The target is a DUF4177 domain-containing protein from Chloroflexota, possibly a single domain of it.

Target sequence: MIDETRVIPAKEIIEDPEAVRGFQRAYIMIIEADSVYRFKQLLEAMDIMALQGWELVQMDIETSYGLTLWKNPYFKTKSVGI

Starting nanobody (the binder), numbered sequentially along the chain: QVQLQESGGGLVQAGGSLRLSCKASGITLSNFPVTWYRQAPGKERELVALILRAGLIVTVDSVKGRFTISRDNVQNTVYLEMNNLKPEDTAVYYCNASDIRSGLDYWGQGTQVTVSS

A model of the two together, with the target as the first chain:
Amino acid sequence: MIDETRVIPAKEIIEDPEAVRGFQRAYIMIIEADSVYRFKQLLEAMDIMALQGWELVQMDIETSYGLTLWKNPYFKTKSVGI
Amino acid sequence: QVQLQESGGGLVQAGGSLRLSCKASGITLSNFPVTWYRQAPGKERELVALILRAGLIVTVDSVKGRFTISRDNVQNTVYLEMNNLKPEDTAVYYCNASDIRSGLDYWGQGTQVTVSS
Repeated sequence: MIDETRVIPAKEIIEDPEAVRGFQRAYIMIIEADSVYRFKQLLEAMDIMALQGWELVQMDIETSYGLTLWKNPYFKTKSVGI
Repeated sequence: QVQLQESGGGLVQAGGSLRLSCKASGITLSNFPVTWYRQAPGKERELVALILRAGLIVTVDSVKGRFTISRDNVQNTVYLEMNNLKPEDTAVYYCNASDIRSGLDYWGQGTQVTVSS
């Protein structure tokens, strides 16, 4: 289970840019696949994430998809041990 | 009228350097994500580097450490500094400023870079 990382299509970020402010996660992965205008949605979503203070950790651009991994530097890590 | 104009291409020996410029008129480049693409003969156009409105810079792995993108807001220009050039970097280089939410999509005409061995 990947409770700390959620995979979100870039178009969902574009359609609701403010939703990322409410994400209670240390990591989010944003992807774009099978788009006629490859990576333009990903670029817009990346700008949204960066403007809201998320840090880009990794970017992979392949022929058929693009993905980015984002870290929220202000998210409190849940202490789950004791 | 909106124009993007690439310049700075040319013929250079392997190991050499070039600086490409993408100068805009009719728009303010800092309001757009700006990307450099390249296209070699017979190949698909591929992304090389980008600079976001927020100032985040990304370069693809094949040019990481050799190419640097930057933006000069006073000159309304985005640059691609290319160092340690290799024959496989030979291509037409294009800059793009686009905003998917407004539907704006601006391209330059391209500048040829040729790297000889």

All structures and effects described here come from a structural model and are unverified predictions, not measurements.

## Variant 1: I100K/D105N

I100K/D105N, in CDR3, is predicted to be damaging. Binder I100 packs against target K40, Q41 and E44, and D105 forms a salt bridge with K40. The variant has no reliable pose, perhaps because it both removes the acid and brings a positive charge near K40.

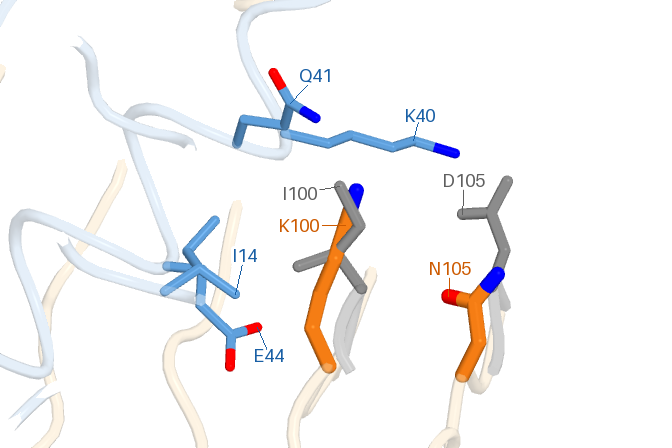
I100K/D105N beside target I14, K40, Q41 and E44, with old side chains gray, new ones orange and target residues blue. Throughout, dashed lines are the polar contacts of just the one model drawn; a bond that most other predictions lack is treated as absent in the text.

## Variant 2: L56D/V58L

The predicted effect of L56D/V58L, in CDR2, is negative. Binder L56 rests on the target's own L56 and on W70, while binder V58 meets target M59. The model cannot place the variant confidently. Aspartate would suit this nonpolar surface poorly, although the larger leucine may also contribute.

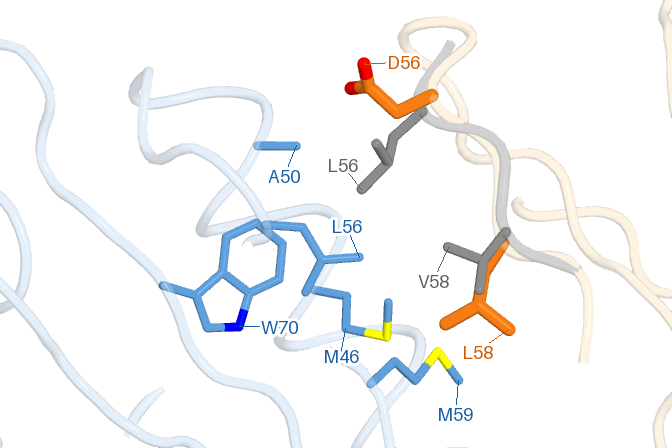
L56D/V58L laid onto the earlier pose, near target M46, A50, L56, M59 and W70.

## Variant 3: L52I/D105G

With L52I/D105G, the modelled interface deteriorates. CDR2 residue L52 lies against target M46 and D47, and isoleucine branches closer to the backbone, which may alter that fit. Glycine also removes the salt bridge to target K40. Either could explain why the pose becomes uncertain.

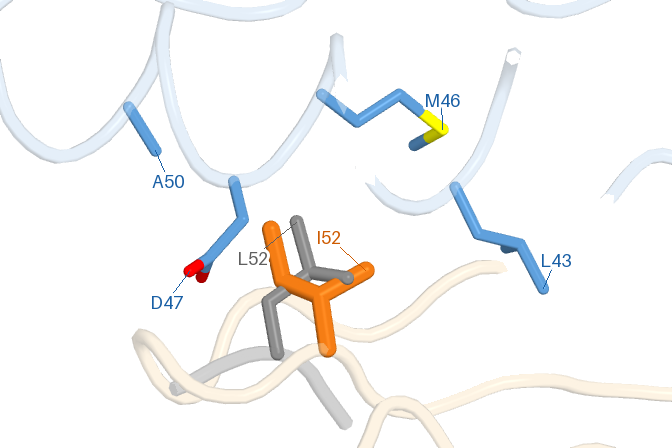
L52I beside target L43, M46, D47 and A50.

## Variant 4: L56N/D105W

L56N/D105W is predicted to be damaging and yields no dependable pose. It puts a polar amide where leucine covers target L56 and W70, and a bulky, neutral ring in place of the acid paired with target K40.

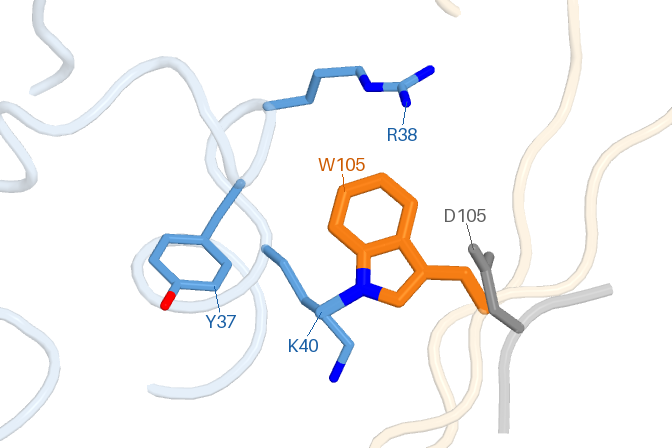
D105W beside target Y37, R38 and K40.

## Variant 5: R53Y/V58F

For R53Y/V58F, the predicted effect is negative. CDR2 residue R53 forms salt bridges with target E44 and D47, and its backbone hydrogen-bonds to D47. The variant's placement is uncertain. Aromatic rings may be hard to accommodate here or against target M59, but their effects cannot be separated.

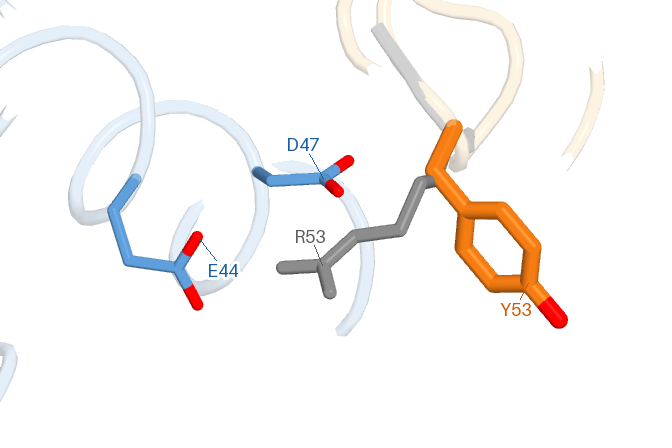
R53Y beside target E44 and D47.

## Variant 6: R101G

R101G alone is predicted to be damaging. This CDR3 arginine packs against target I14 and E44, and without it no reliable pose emerges. Its long, positive side chain probably suits the acidic E44, and glycine may also loosen the loop.

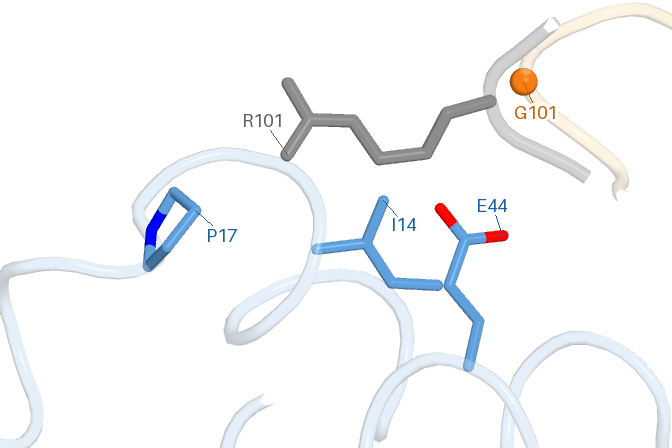
R101G beside target I14, P17 and E44.

## Variant 7: A54T/D99E

The modelled interface improves with A54T/D99E. In CDR2, A54 contacts target L51 and makes a backbone hydrogen bond to D47; T54 lacks that bond here but covers both A50 and L51. In CDR3, D99 sits near the like-charged target E44, whereas E99 only grazes it. Broader packing and reduced repulsion may outweigh lost contacts, including binder R53's salt bridge to E44. Both mutations are carried forward.

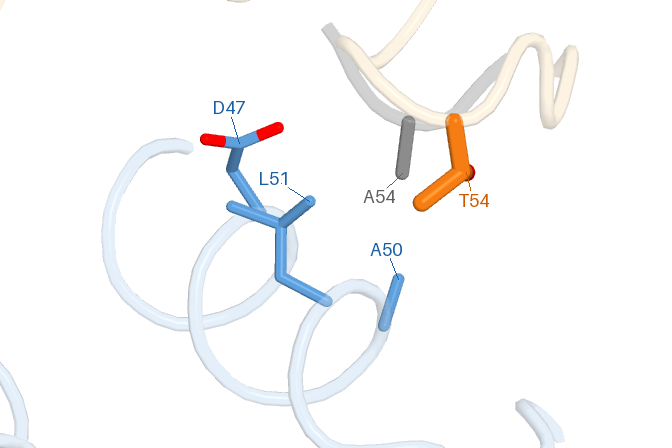
A54T beside target D47, A50 and L51.

## Variant 8: R53Y/L56Y

R53Y/L56Y is predicted to be strongly damaging. Binder R53 pairs with target D47 and leans on L51, while binder L56 contacts target L56. With tyrosine at both positions the pose is unresolved, possibly because the rings crowd CDR2 against the target.

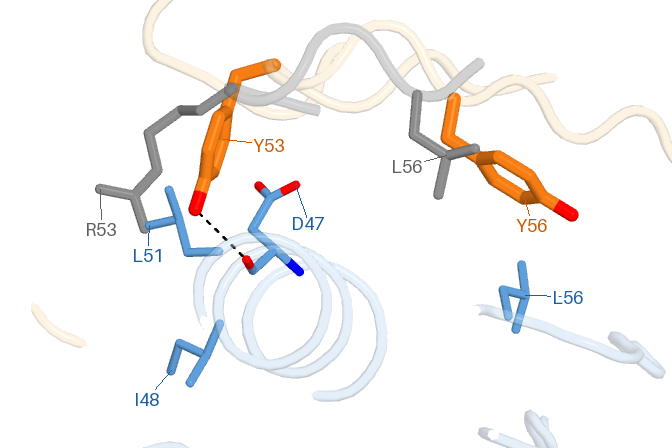
R53Y/L56Y beside target D47, I48, L51 and L56.

## Variant 9: I100Y

I100Y is predicted to be advantageous. Like the isoleucine in the best design so far, tyrosine packs against target I14, K40, Q41 and E44, but a hydrogen bond to Q41 replaces a backbone bond to E44. A broad ring with a polar tip plausibly suits this partly polar surface. The mutation is retained.

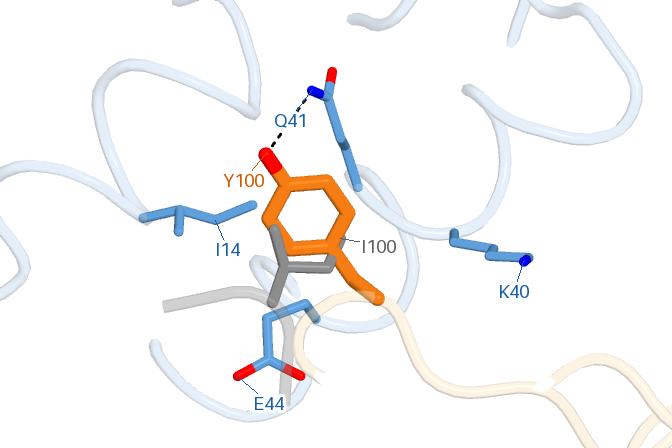
I100Y beside target I14, K40, Q41 and E44.

## Variant 10: R53N/Y100F

The modelled interface deteriorates sharply with R53N/Y100F. Binder R53, which again bridges target E44 and D47 in the best design so far, becomes short and neutral. Phenylalanine lacks the hydroxyl available for bonding to target Q41. No dependable pose remains, and neither mutation can be singled out.

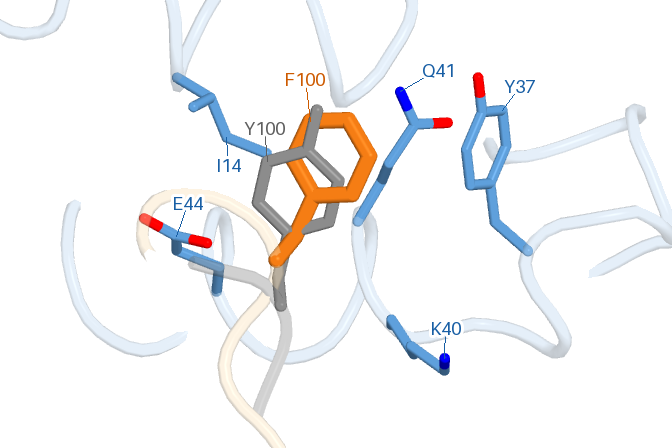
Y100F beside target I14, Y37, K40, Q41 and E44.

## Variant 11: L50K/L104F

L50K/L104F has a large negative predicted effect. CDR2 residue L50 packs against target M59, whereas CDR3 residue L104 scarcely reaches target K40. The model finds no convincing placement. Burying a charge beside methionine is the likelier cause, though the phenylalanine is not tested separately.

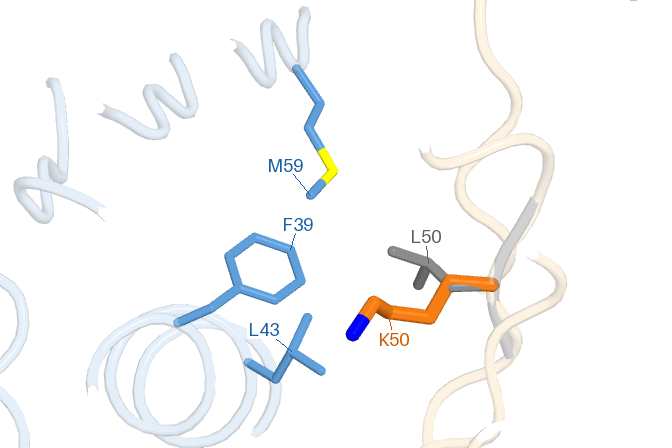
L50K laid onto the earlier pose, near target F39, L43 and M59.

## Variant 12: R53I/V58A

R53I/V58A is predicted to be advantageous. Isoleucine gives up the salt bridges to target E44 and D47 but keeps the backbone hydrogen bond to D47, and the smaller alanine still meets target M59. Binder L56 gains contact with target M46, and binder E99 and Y100 gain hydrogen bonds to K40 and L43, respectively. The binder appears to settle differently, making the salt bridges dispensable. Both mutations are kept.

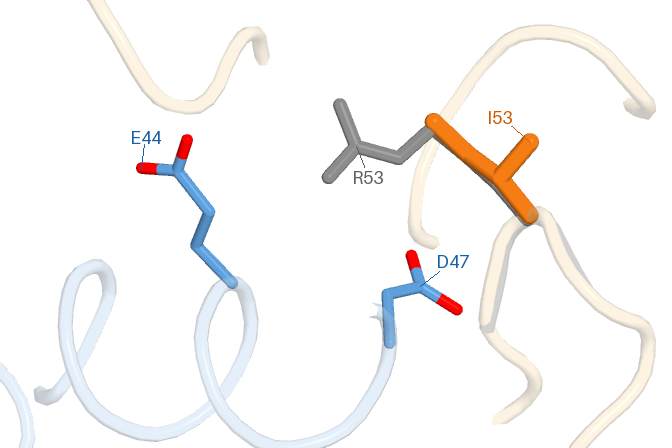
R53I beside target E44 and D47.

## Variant 13: I53K

I53K is predicted to be tolerated, with essentially no net change. Lysine keeps the backbone bond to target D47 and packs against it without forming a salt bridge. Binder P33 and T35 gain contact with target L43, while the hydrogen bonds just gained by E99 and Y100 disappear. Positive charge seems to add little here, and I53 stays.

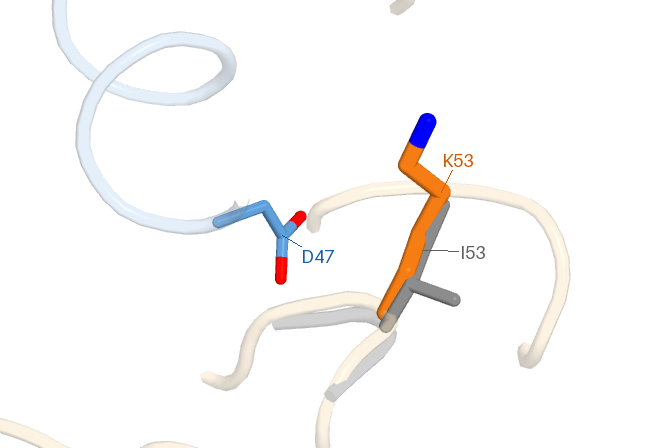
I53K beside target D47.

## Variant 14: T54Y/R101K

The predicted effect of T54Y/R101K is negative. In the best design so far, T54 hydrogen-bonds to target D47 through both backbone and side chain. Tyrosine keeps the backbone bond but loses the other, along with contact to target A50. Lysine preserves R101's salt bridge to target E44 but not its packing, and binder Y100 loses its bond to L43. Either mutation may loosen the fit.

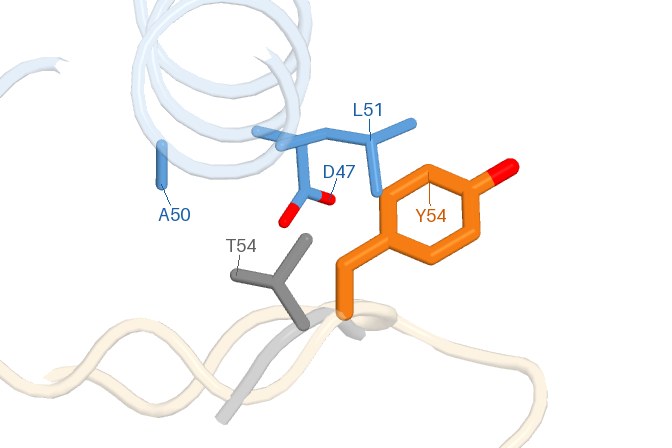
T54Y beside target D47, A50 and L51.

## Variant 15: E99Q/S102G

With E99Q/S102G, the modelled interface improves. Glutamine keeps the backbone hydrogen bond to target K40, while glycine loses the one made by S102. Binder S98 now hydrogen-bonds to K40, and binder D105 forms a salt bridge with target R38. Removing a charge and adding flexibility may let CDR3 settle more favorably. Both mutations are carried forward.

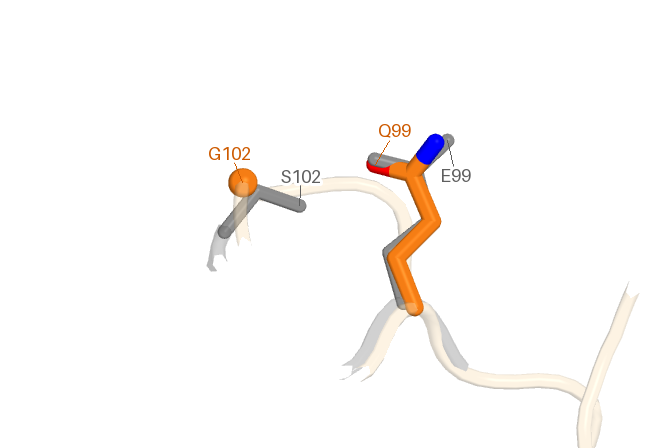
E99Q/S102G, with no target residue close enough to be drawn.

## Variant 16: Q99N/G102L

Q99N/G102L is predicted to be damaging. Binder Q99's backbone bond and G102's marginal contact, both with target K40, give way to no persistent contact at either position. Binder S98 also loses its bond to K40. The shorter amide or the bulkier leucine may reshape the loop.

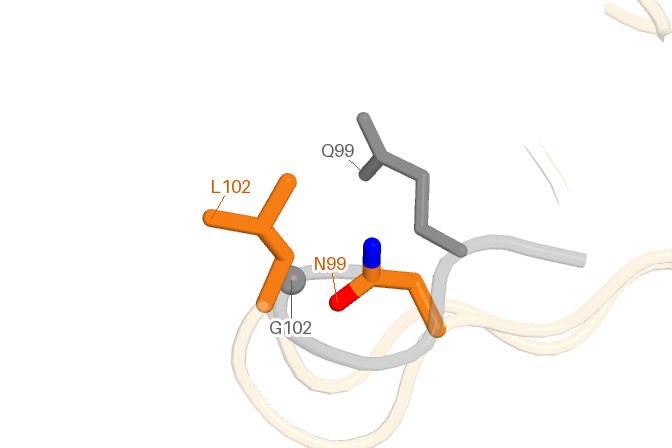
Q99N/G102L, with no target residue near enough to be shown.

## Variant 17: L52K/T54N

L52K/T54N has a strongly negative predicted effect, leaving the pose uncertain. Binder L52 lies against target L43, M46 and D47, a largely nonpolar site where lysine could be costly despite the nearby acid. Asparagine also lacks the methyl group that may help T54 pack against target A50 and L51.

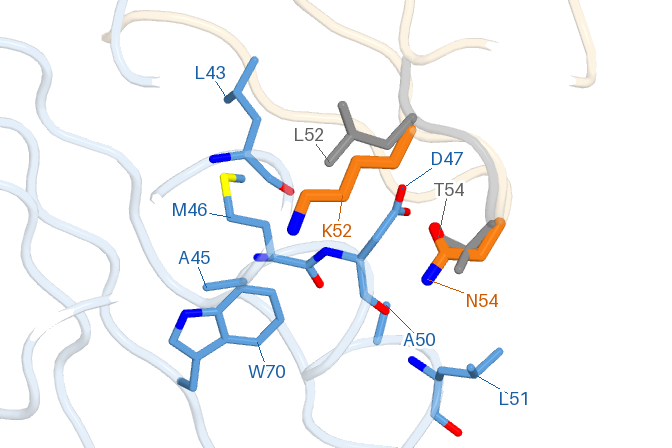
L52K/T54N laid onto the earlier pose, near target L43, M46, D47, A50 and L51.

## What the predictions favor

The best design overall is variant 15, which carries R53I/A54T/V58A/D99Q/I100Y/S102G relative to the start. Its predicted interface is much improved and confidently modelled.

Final sequence: QVQLQESGGGLVQAGGSLRLSCKASGITLSNFPVTWYRQAPGKERELVALILITGLIATVDSVKGRFTISRDNVQNTVYLEMNNLKPEDTAVYYCNASQYRGGLDYWGQGTQVTVSS

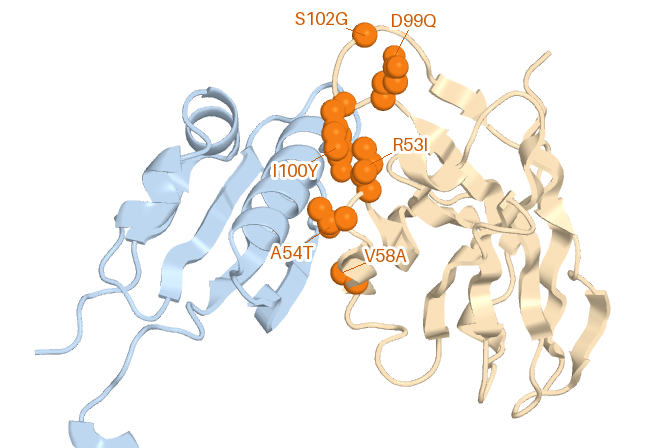
The final complex, with the target pale blue, the binder pale orange and side chains that differ from the start as orange spheres.

The predictions favor aliphatic CDR2 side chains over the target's nonpolar L43, M46, A50, L56 and M59: leucines at binder positions 50, 52 and 56, and a small residue at 58. Target D47 is a polar anchor, engaged by the backbone of binder 53 and 54 and by T54's hydroxyl. Position 53 accepts isoleucine or lysine and needs no salt bridge.

In CDR3, they favor tyrosine at 100, which in the final model lies against target L43, E44 and D47 and hydrogen-bonds to D47 and the L43 backbone. Arginine at 101 complements target E44. Binder S98 and the Q99 backbone engage target K40, with glycine nearby at 102, while binder D105 and framework W107 meet target R38.

The predictions argue against stripping the side chain from binder 101. Less certainly, since these mutations occur only in pairs, they disfavor charged or polar replacements for the CDR2 leucines, aromatic rings at 53, 54, 56 or 58, leucine at 102, and loss of the acid at 105.